# Editing a nanobody against an LprI-domain protein

The target was a lysozyme inhibitor LprI N-terminal domain-containing protein from Nitratireductor, and the sequence used may cover just one domain. The site was a mostly helical surface that included a connecting loop. The binder was a nanobody of 115 residues.

Target sequence: MRHLVLAALLATASPVGAEDVPEHQLSDWQQKKCATFTQAYEAALKQLGTDDLRPEFLASQQAFMDSQCMDRKTLCPASGKELEIANIVSLEMIHLGASGTFLPYDCR

Starting nanobody: QVQLQESGGGLVQAGGSLRLSCAVSGITFSESALYWYRQAPGKQRELVAIITKTGATAYADSAKGRFTISRDNTKNTVYLQMDNLKPEDTAVYYCNATGGGRQYWGQGTQVTVSS

Predicted structure:
């Protein structure tokens, strides 16, 4: 069958199993990460309130969540409360097993 | 055909108050974050206030204690209450909303604060 030869000639370096997984199954982990981030973030906001938060901080977190946590435009927390929120959320994501590169926080 | 229409701008003396409104159509308003920006002549546009879909708010330092953002999901309208206005608040004020991964802008409303 010419189809088997053509599929082999695509020469993708990926194992067949990884490329056979539908993209939405790979995004199941992304969905879990983003749901966990969102829950931790909203809980931290409720616990700490929003006084002393920059509007840029809320805007960046909202944009991150709205992109299903795919659009990682990092922000450095600027106030003690911004940092406290970021630390709470980061610890929850580390406990979930997420990479540090998932998080939208970067000061360097 | 998302539309954002600001109103409530005008001329006011220093120390006065204005309430800006922005009516939003064409998106699911209750799922949107809403923003007020302003741009003074010769300056860059700045973010003044945000209200998230869950009602969390934050303000630029220049607005804290004087401005209050609010939303009414039954009227698809976001508000900016501006109290104790100063001449440096003179600007065109823009509302902004997000929906479907996009940002949408109104045409702006002029606020002029005389001394």
């Amino acid at each position: 069958m010419r189809h088997l030869v053509l599929a082999a000639l695509l020469a993708t370096a990926s194992p067949v199993g990884a490329e056979d997984v539908p993209e939405h199954q790979l995004s199941d982990w992304q969905q879990k990460k983003c749901a966990t981030f969102t829950q931790a973030y909203e809980a931290a906001l409720k616990q700490l309130g929003t006084d002393d938060l920059r509007p840029e901080f809320l805007a960046s977190q909202q944009a991150f969540m709205d992109s299903q946590c795919m659009d990682r435009k990092t922000l450095c927390p600027a106030s003690g409360k911004e940092l406290e929120i970021a630390n709470i959320v980061s610890l929850e994501m580390i406990h979930l097993g997420a990479s540090g590169t998932f998080l939208p926080y970067d000061c360097r | 055909q998302v539309q954002l229409q600001e109103s409530g701008g005008g001329l006011v003396q220093a120390g006065g108050s204005l309430r800006l409104s922005c009516a939003v159509s064409g998106i699911t308003f209750s799922e949107s974050a809403l923003y007020w920006y302003r741009q003074a002549p010769g300056k860059q546009r700045e973010l003044v206030a945000i209200i998230t879909k869950t009602g969390a708010t934050a303000y630029a330092d220049s607005a804290k204690g004087r401005f209050t953002i609010s939303r009414d999901n039954t009227k698809n309208t976001v508000y900016l209450q501006m109290d104790n206005l100063k001449p440096e608040d003179t600007a065109v004020y823009y509302c902004n909303a997000t929906g479907g991964g996009r940002q949408y802008w109104g045409q702006g409303t002029q606020v002029t604060v005389s001394s």

Structures and outcomes alike came from a prediction model, so real binding may differ. Residues are numbered sequentially along each chain, without an antibody numbering scheme.

At the outset, the nanobody's CDR2 loop faced the target's Glu42, Thr50, Pro55, Leu58 and Ala59. CDR1 met Ala59 and Gln62, and the nanobody's framework residue Leu47 rested on Pro55. Each round was compared with the baseline, the best design up to that point.

## Round 1: threonine in place of Ile50

Threonine in place of Ile50, in CDR2, made a poorer predicted binder. Isoleucine had packed against the target's Pro55, Leu58 and Ala59. Threonine lost Ala59 but hydrogen-bonded to the Pro55 backbone, while the nanobody's Leu47 gained contact with the target's Glu56. These additions apparently could not repay the loss of nonpolar coverage, and isoleucine stayed.

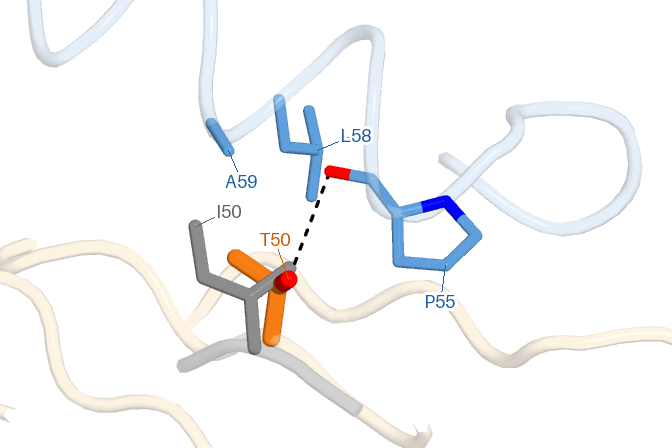
Threonine in place of Ile50 beside the target's Pro55, Leu58 and Ala59, with the old side chain gray, the new one orange and target residues blue. Here and below, any dashes link polar atoms that lie close in one sampled model; the text follows the consensus of the predictions, so the two can differ.

## Round 2: serine in place of Thr98

With serine in place of Thr98, in CDR3, the nanobody was predicted to bind more tightly. Both residues only grazed the target's Asp66 in this comparison, so the contacts did not explain the gain. Shedding a methyl group may have left the hydroxyl freer to approach the acid. Ser98 joined the baseline.

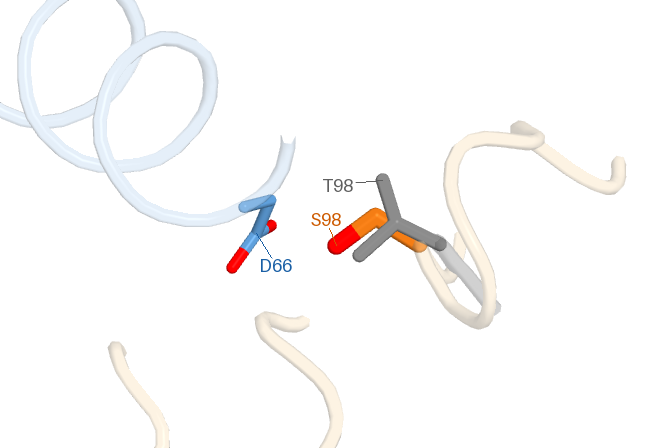
Serine in place of Thr98, shown with the target's Asp66.

## Round 3: alanine in place of Thr57

Alanine in place of Thr57, in CDR2, came out ahead in the prediction. The hydrogen bond to the target's Thr50 survived, since it used the nanobody's backbone. Threonine's side chain was evidently dispensable, though the unchanged contact gave no reason for the improvement. Ala57 was carried forward.

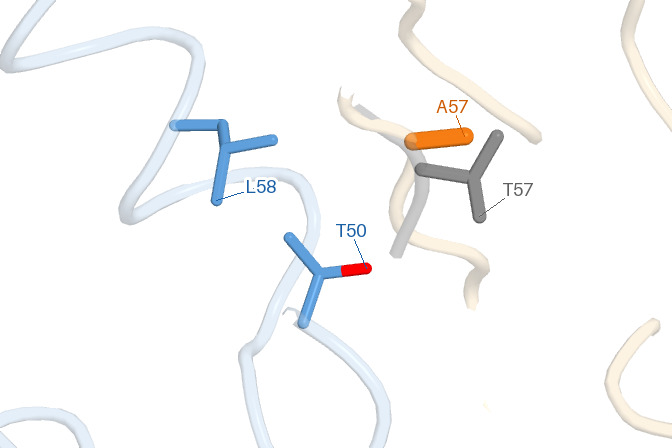
Alanine in place of Thr57, near the target's Thr50 and Leu58.

## Round 4: valine in place of Ala33

The calculation disfavored valine in place of Ala33, in CDR1. Both side chains packed against the target's Gln62, so the added bulk found no new partner. A branched residue may have fitted that space less comfortably, and alanine was retained.

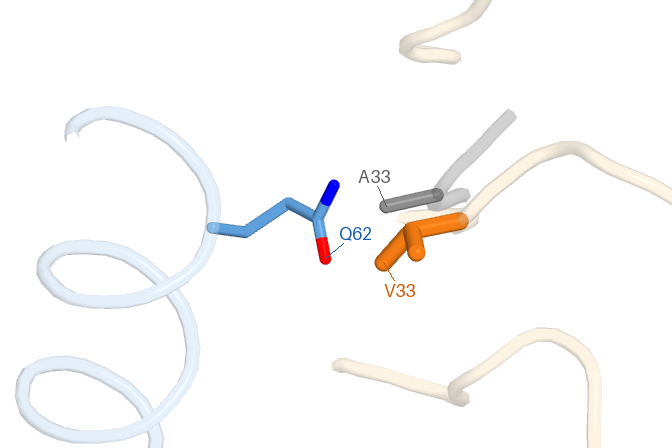
Valine in place of Ala33, next to the target's Gln62.

## Round 5: alanine in place of Ser98

Alanine in place of Ser98 was expected to reduce affinity. In the current baseline's model, serine donated a hydrogen bond to the target's Asp66, whereas alanine scarcely reached that residue. The two side chains differ only by a hydroxyl, which suggested that this bond mattered. Serine remained.

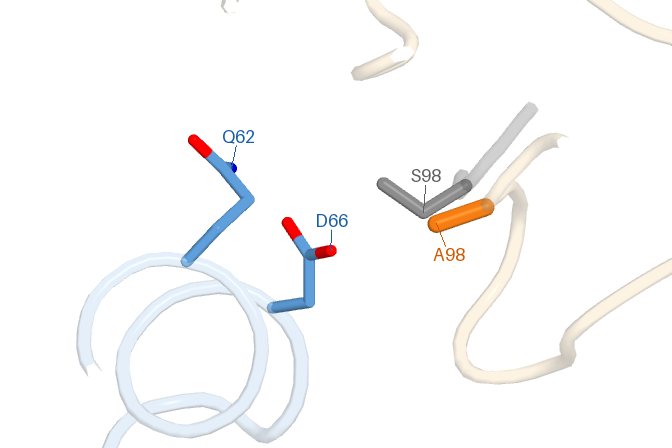
Alanine in place of Ser98, with the target's Gln62 and Asp66.

## Round 6: tryptophan in place of Gly101

Tryptophan in place of Gly101, in CDR3, left the prediction about level. Glycine had only brushed the target's Asp66. Tryptophan packed against the target's Asp20, Ser67 and Met70 and made a backbone hydrogen bond to Asp20, while the nanobody shifted its pose. That rearrangement may have offset the broader contact. The edit was not kept.

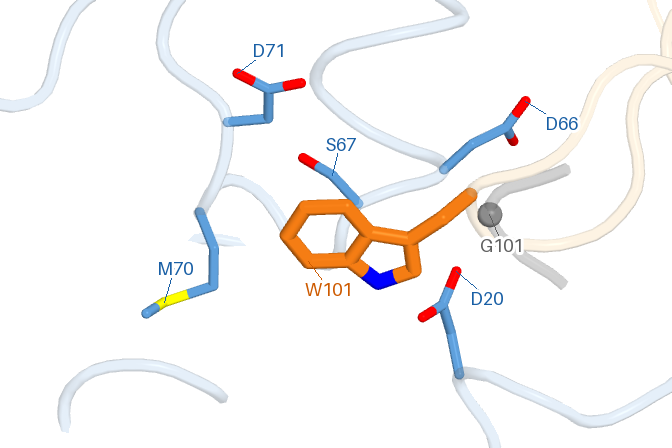
Tryptophan in place of Gly101 among the target's Asp20, Asp66, Ser67, Met70 and Asp71, with the old binder laid onto the new pose.

## Round 7: serine in place of Ala33, valine in place of Ala58

Serine in place of Ala33, together with valine in place of Ala58 in CDR2, gave a much poorer predicted binder. The alanines had rested on the target's Gln62 and on its Leu53, Pro55 and Leu58, respectively. The variant could not be placed reliably on the target. Added polarity at the first position or crowding at the second could have been responsible, and both edits were dropped.

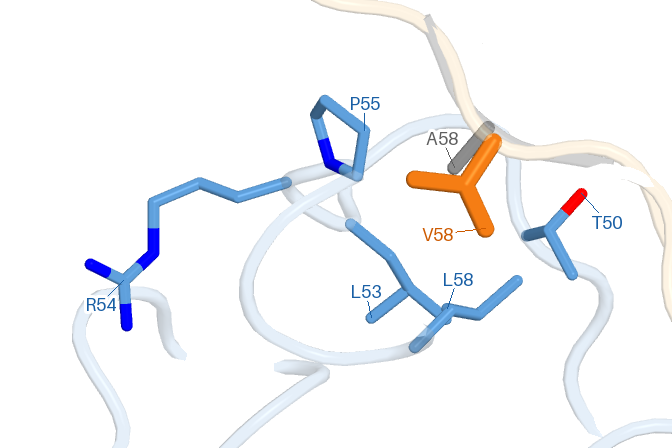
Valine in place of Ala58 near the target's Leu53, Pro55 and Leu58, with the variant laid onto the earlier design's pose.

## Round 8: aspartate in place of Tyr35, tyrosine in place of Ala56

Aspartate in place of Tyr35, in CDR1, and tyrosine in place of Ala56, in CDR2, together fell far behind in the prediction. Tyr35 had covered the target's Ala59, while Ala56 had lightly touched its Leu45, Thr50 and Leu58. No dependable pose emerged afterward. A charge facing a nonpolar residue was one plausible cause and an oversized ring another, but the pair could not separate them. Neither was adopted.

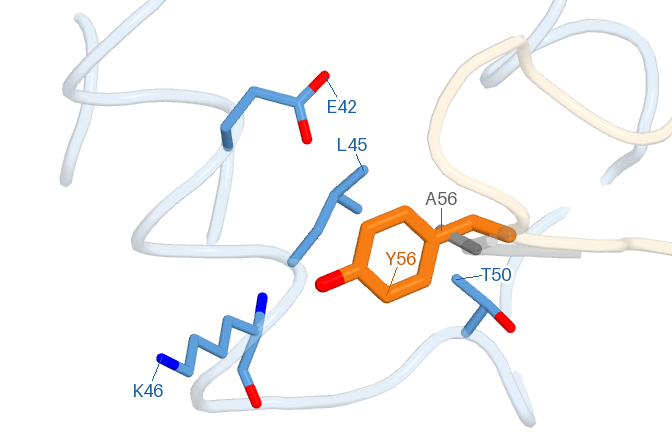
Tyrosine in place of Ala56, with the target's Glu42, Leu45, Lys46 and Thr50.

## Round 9: glycine in place of Ala33

With glycine in place of Ala33, the nanobody was predicted to bind far more weakly. Alanine's methyl group had packed against the target's Gln62, and glycine held no consistent contact. It may also have loosened CDR1. Taken with the valine result, this suggested a space suited to a single methyl, and alanine stayed.

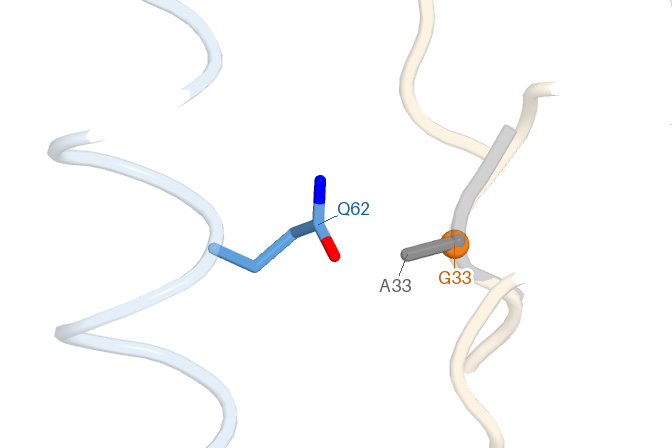
Glycine in place of Ala33, opposite the target's Gln62.

## Round 10: leucine in place of Ala56, alanine in place of Gly101

Leucine in place of Ala56, combined with alanine in place of Gly101, was expected to enhance affinity. Leucine turned a glancing approach into packing against the target's Leu45, a natural nonpolar partner. Alanine packed against the target's Ser67, where glycine had merely skimmed Asp66. Either or both could have supplied the gain, and both entered the baseline.

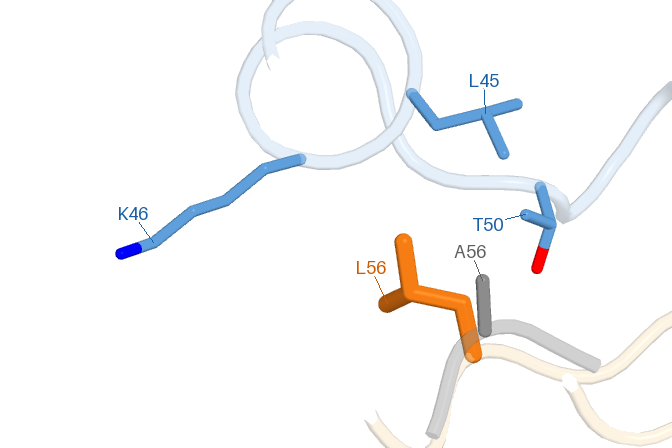
Leucine in place of Ala56, beside the target's Leu45, Lys46 and Thr50.

## Round 11: alanine in place of Lys53

Alanine in place of Lys53, in CDR2, made little difference to the prediction. Lysine's faint contact with the target's Glu42 disappeared, and the nanobody's Leu56 gained packing against the target's Thr50. Despite their opposite charges, the lysine and glutamate seemed to contribute little as a pair. The baseline kept lysine.

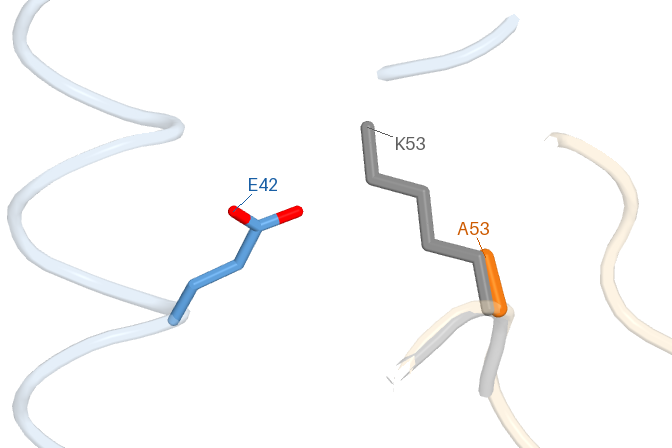
Alanine in place of Lys53, shown with the target's Glu42.

## Round 12: methionine in place of Tyr59

The calculation had no clear preference for methionine in place of Tyr59, in CDR2. Old and new side chains both lay at the fringe of the target's Leu53 and Pro55, probably too loosely engaged for the ring to matter. Tyrosine was left in place.

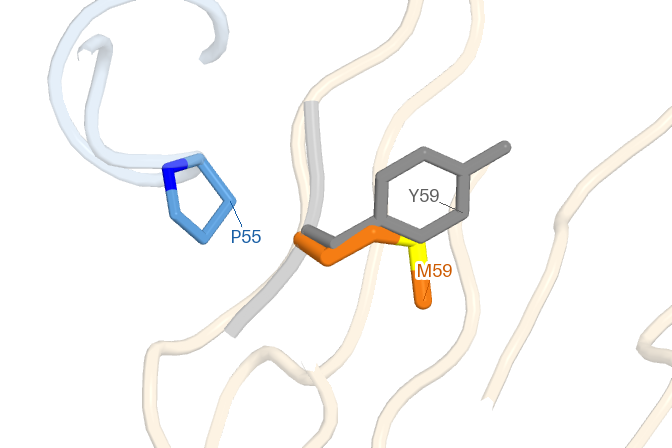
Methionine in place of Tyr59, near the target's Pro55.

## Round 13: aspartate in place of Ser98

Aspartate in place of Ser98 was strongly disfavored by the calculation. Serine had hydrogen-bonded to the target's Asp66, but the variant had no trustworthy pose. Replacing a hydrogen-bond donor with a negative charge probably set two acids against each other. The edit was discarded.

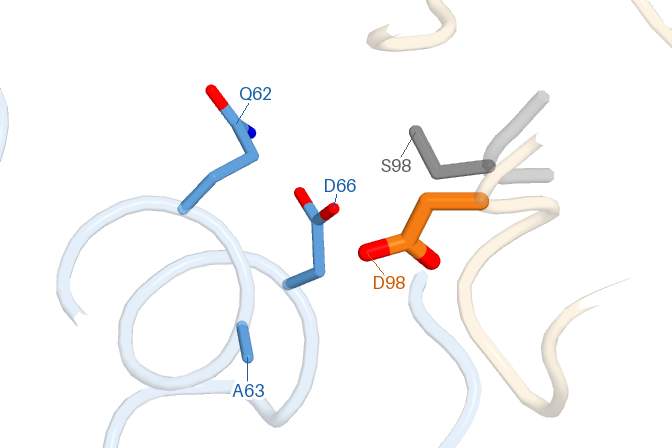
Aspartate in place of Ser98, with the target's Gln62, Ala63 and Asp66.

## Round 14: tyrosine in place of Ala58

Tyrosine in place of Ala58 was expected to reduce affinity sharply. Alanine had nestled against the target's Pro55 and Leu58, and with tyrosine the model found no convincing placement. The ring was probably too large for such a close approach, so alanine stayed.

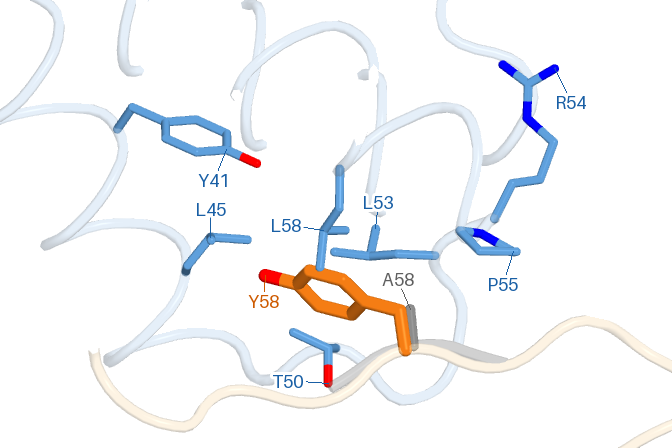
Tyrosine in place of Ala58 among target residues including Tyr41, Leu53, Pro55 and Leu58, with the variant laid onto the earlier design's pose.

## Round 15: histidine in place of Ala58

Histidine in place of Ala58 came out far behind in the prediction. Alanine's packing on the target's Pro55 and Leu58 again gave way to an uncertain pose. Though smaller than tyrosine, histidine still brought a rigid, polar ring to what looked like a tight nonpolar space. It was not retained.

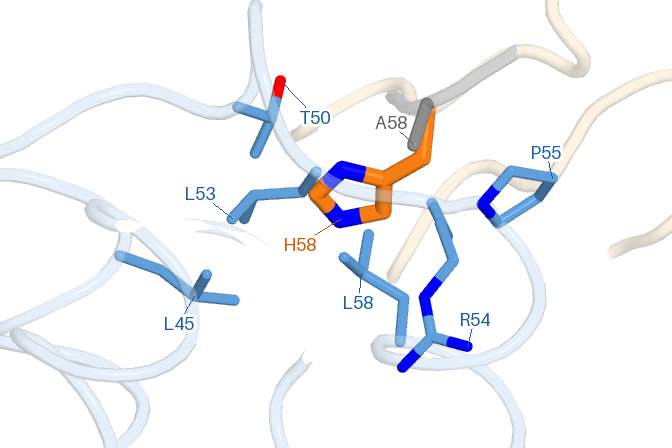
Histidine in place of Ala58 near the target's Leu53, Pro55 and Leu58, with the variant laid onto the earlier design's pose.

## Round 16: glutamine in place of Leu56

Glutamine in place of Leu56 was about as good a predicted binder as the baseline. Where leucine had packed against the target's Leu45, glutamine hydrogen-bonded to that residue's backbone and leaned on the target's Thr50. The position apparently accepted either polar or nonpolar contact from a medium-sized side chain. With no clear gain, leucine remained.

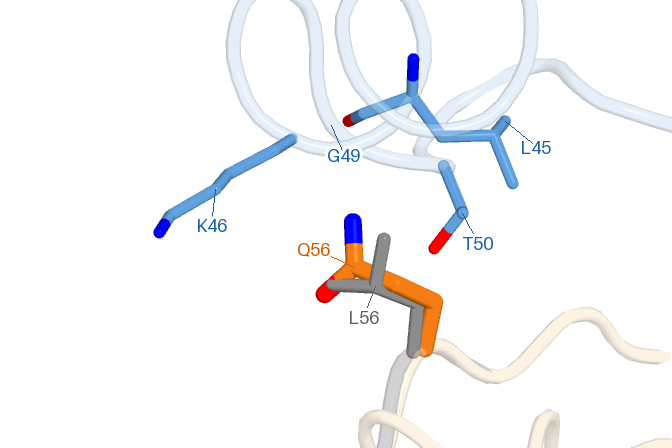
Glutamine in place of Leu56, beside the target's Leu45, Lys46, Gly49 and Thr50.

## Round 17: phenylalanine in place of Ala58

With phenylalanine in place of Ala58, predicted binding was much weaker. Alanine's fit against the target's Pro55 and Leu58 was replaced by no reliable pose at all. Since this ring was wholly nonpolar, size became the likeliest explanation shared with tyrosine and histidine. Alanine was kept.

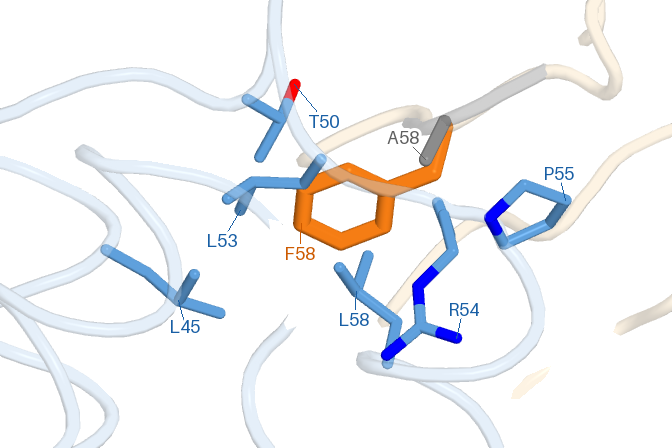
Phenylalanine in place of Ala58 near the target's Leu53, Pro55 and Leu58, with the variant laid onto the earlier design's pose.

## Round 18: tryptophan in place of Ile50, isoleucine in place of Tyr59

The calculation heavily disfavored tryptophan in place of Ile50 paired with isoleucine in place of Tyr59. Ile50 had spanned the target's Pro55, Leu58 and Ala59, while Tyr59 only skirted its Leu53 and Pro55. The variant's position on the target was uncertain. Crowding by tryptophan was plausible, but neither edit was tested alone, and both were set aside.

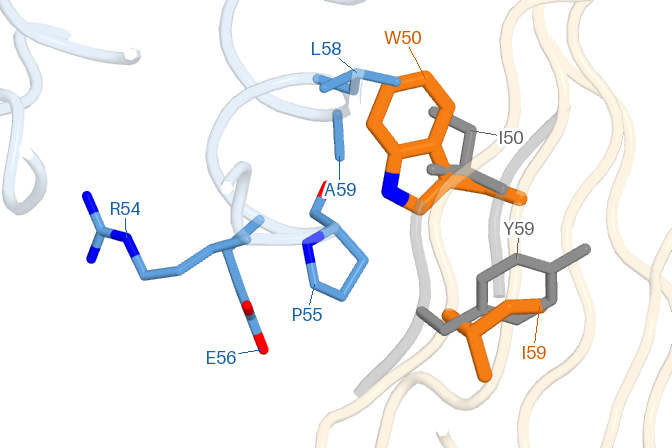
Tryptophan in place of Ile50 and isoleucine in place of Tyr59 near the target's Pro55, Leu58 and Ala59, with the variant laid onto the earlier design's pose.

## Round 19: threonine in place of Ile50

Threonine in place of Ile50, now on the updated baseline, came out behind in the prediction. It again gave up the target's Ala59 and gained a hydrogen bond to the Pro55 backbone. The pose shifted, with the nanobody's Leu47 reaching the target's Glu56 and its Leu56 meeting the target's Thr50. As before, nonpolar coverage seemed worth more than these additions, and isoleucine stayed.

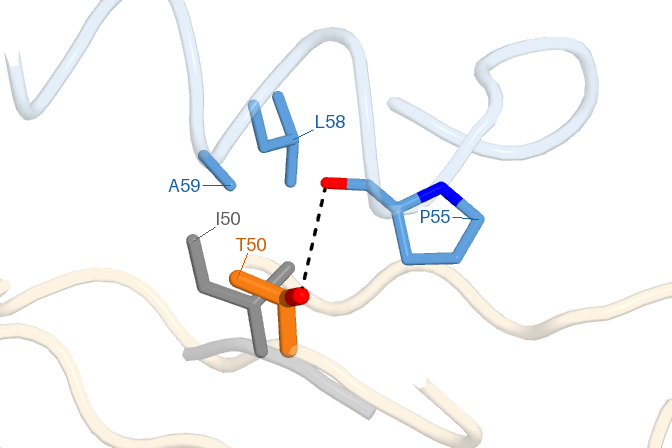
Threonine in place of Ile50, with the target's Pro55, Leu58 and Ala59.

## The resulting design

The best design was the baseline established in round 10. It carried leucine in place of Ala56, alanine in place of Thr57, serine in place of Thr98 and alanine in place of Gly101. It was a far better predicted binder than the starting nanobody, with a confidently modelled interface.

Final nanobody: QVQLQESGGGLVQAGGSLRLSCAVSGITFSESALYWYRQAPGKQRELVAIITKTGLAAYADSAKGRFTISRDNTKNTVYLQMDNLKPEDTAVYYCNASGGARQYWGQGTQVTVSS

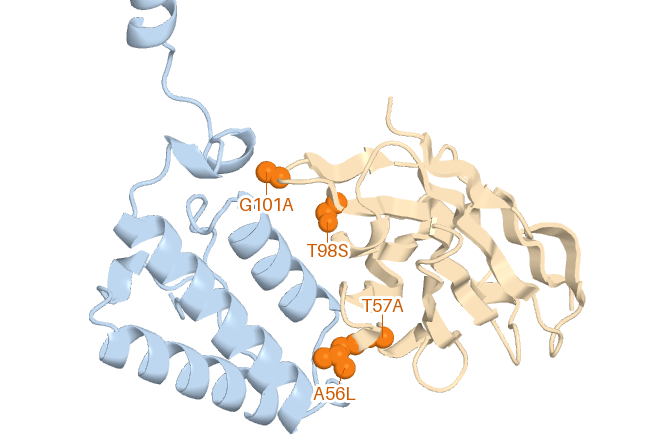
The whole final complex, with the target pale blue, the binder pale orange and side chains that differ from the start as orange spheres.

## What this target wants from a binder

The predictions favored a close nonpolar fit over the target's Pro55, Leu58 and Ala59, supplied by the nanobody's Ile50 and Ala58 and flanked by Tyr35 and Leu47. Position 50 did best with isoleucine, and position 58 with alanine. Opposite the target's Gln62, alanine at position 33 beat both a smaller and a larger residue.

Around that core, the calculation preferred serine at nanobody position 98, a small hydrogen-bond donor facing the target's Asp66, and alanine at 57, whose backbone bonded to the target's Thr50. Leucine or glutamine served at 56, beside the target's Leu45. Ala101 met the target's Ser67, though its separate contribution was unknown. Nanobody positions 53 and 59 tolerated the single edits tried.

The predictions argued most strongly against rings at nanobody position 58, glycine at 33 and a negative charge at 98. They also discouraged trading nonpolar packing at position 50 for a hydrogen bond.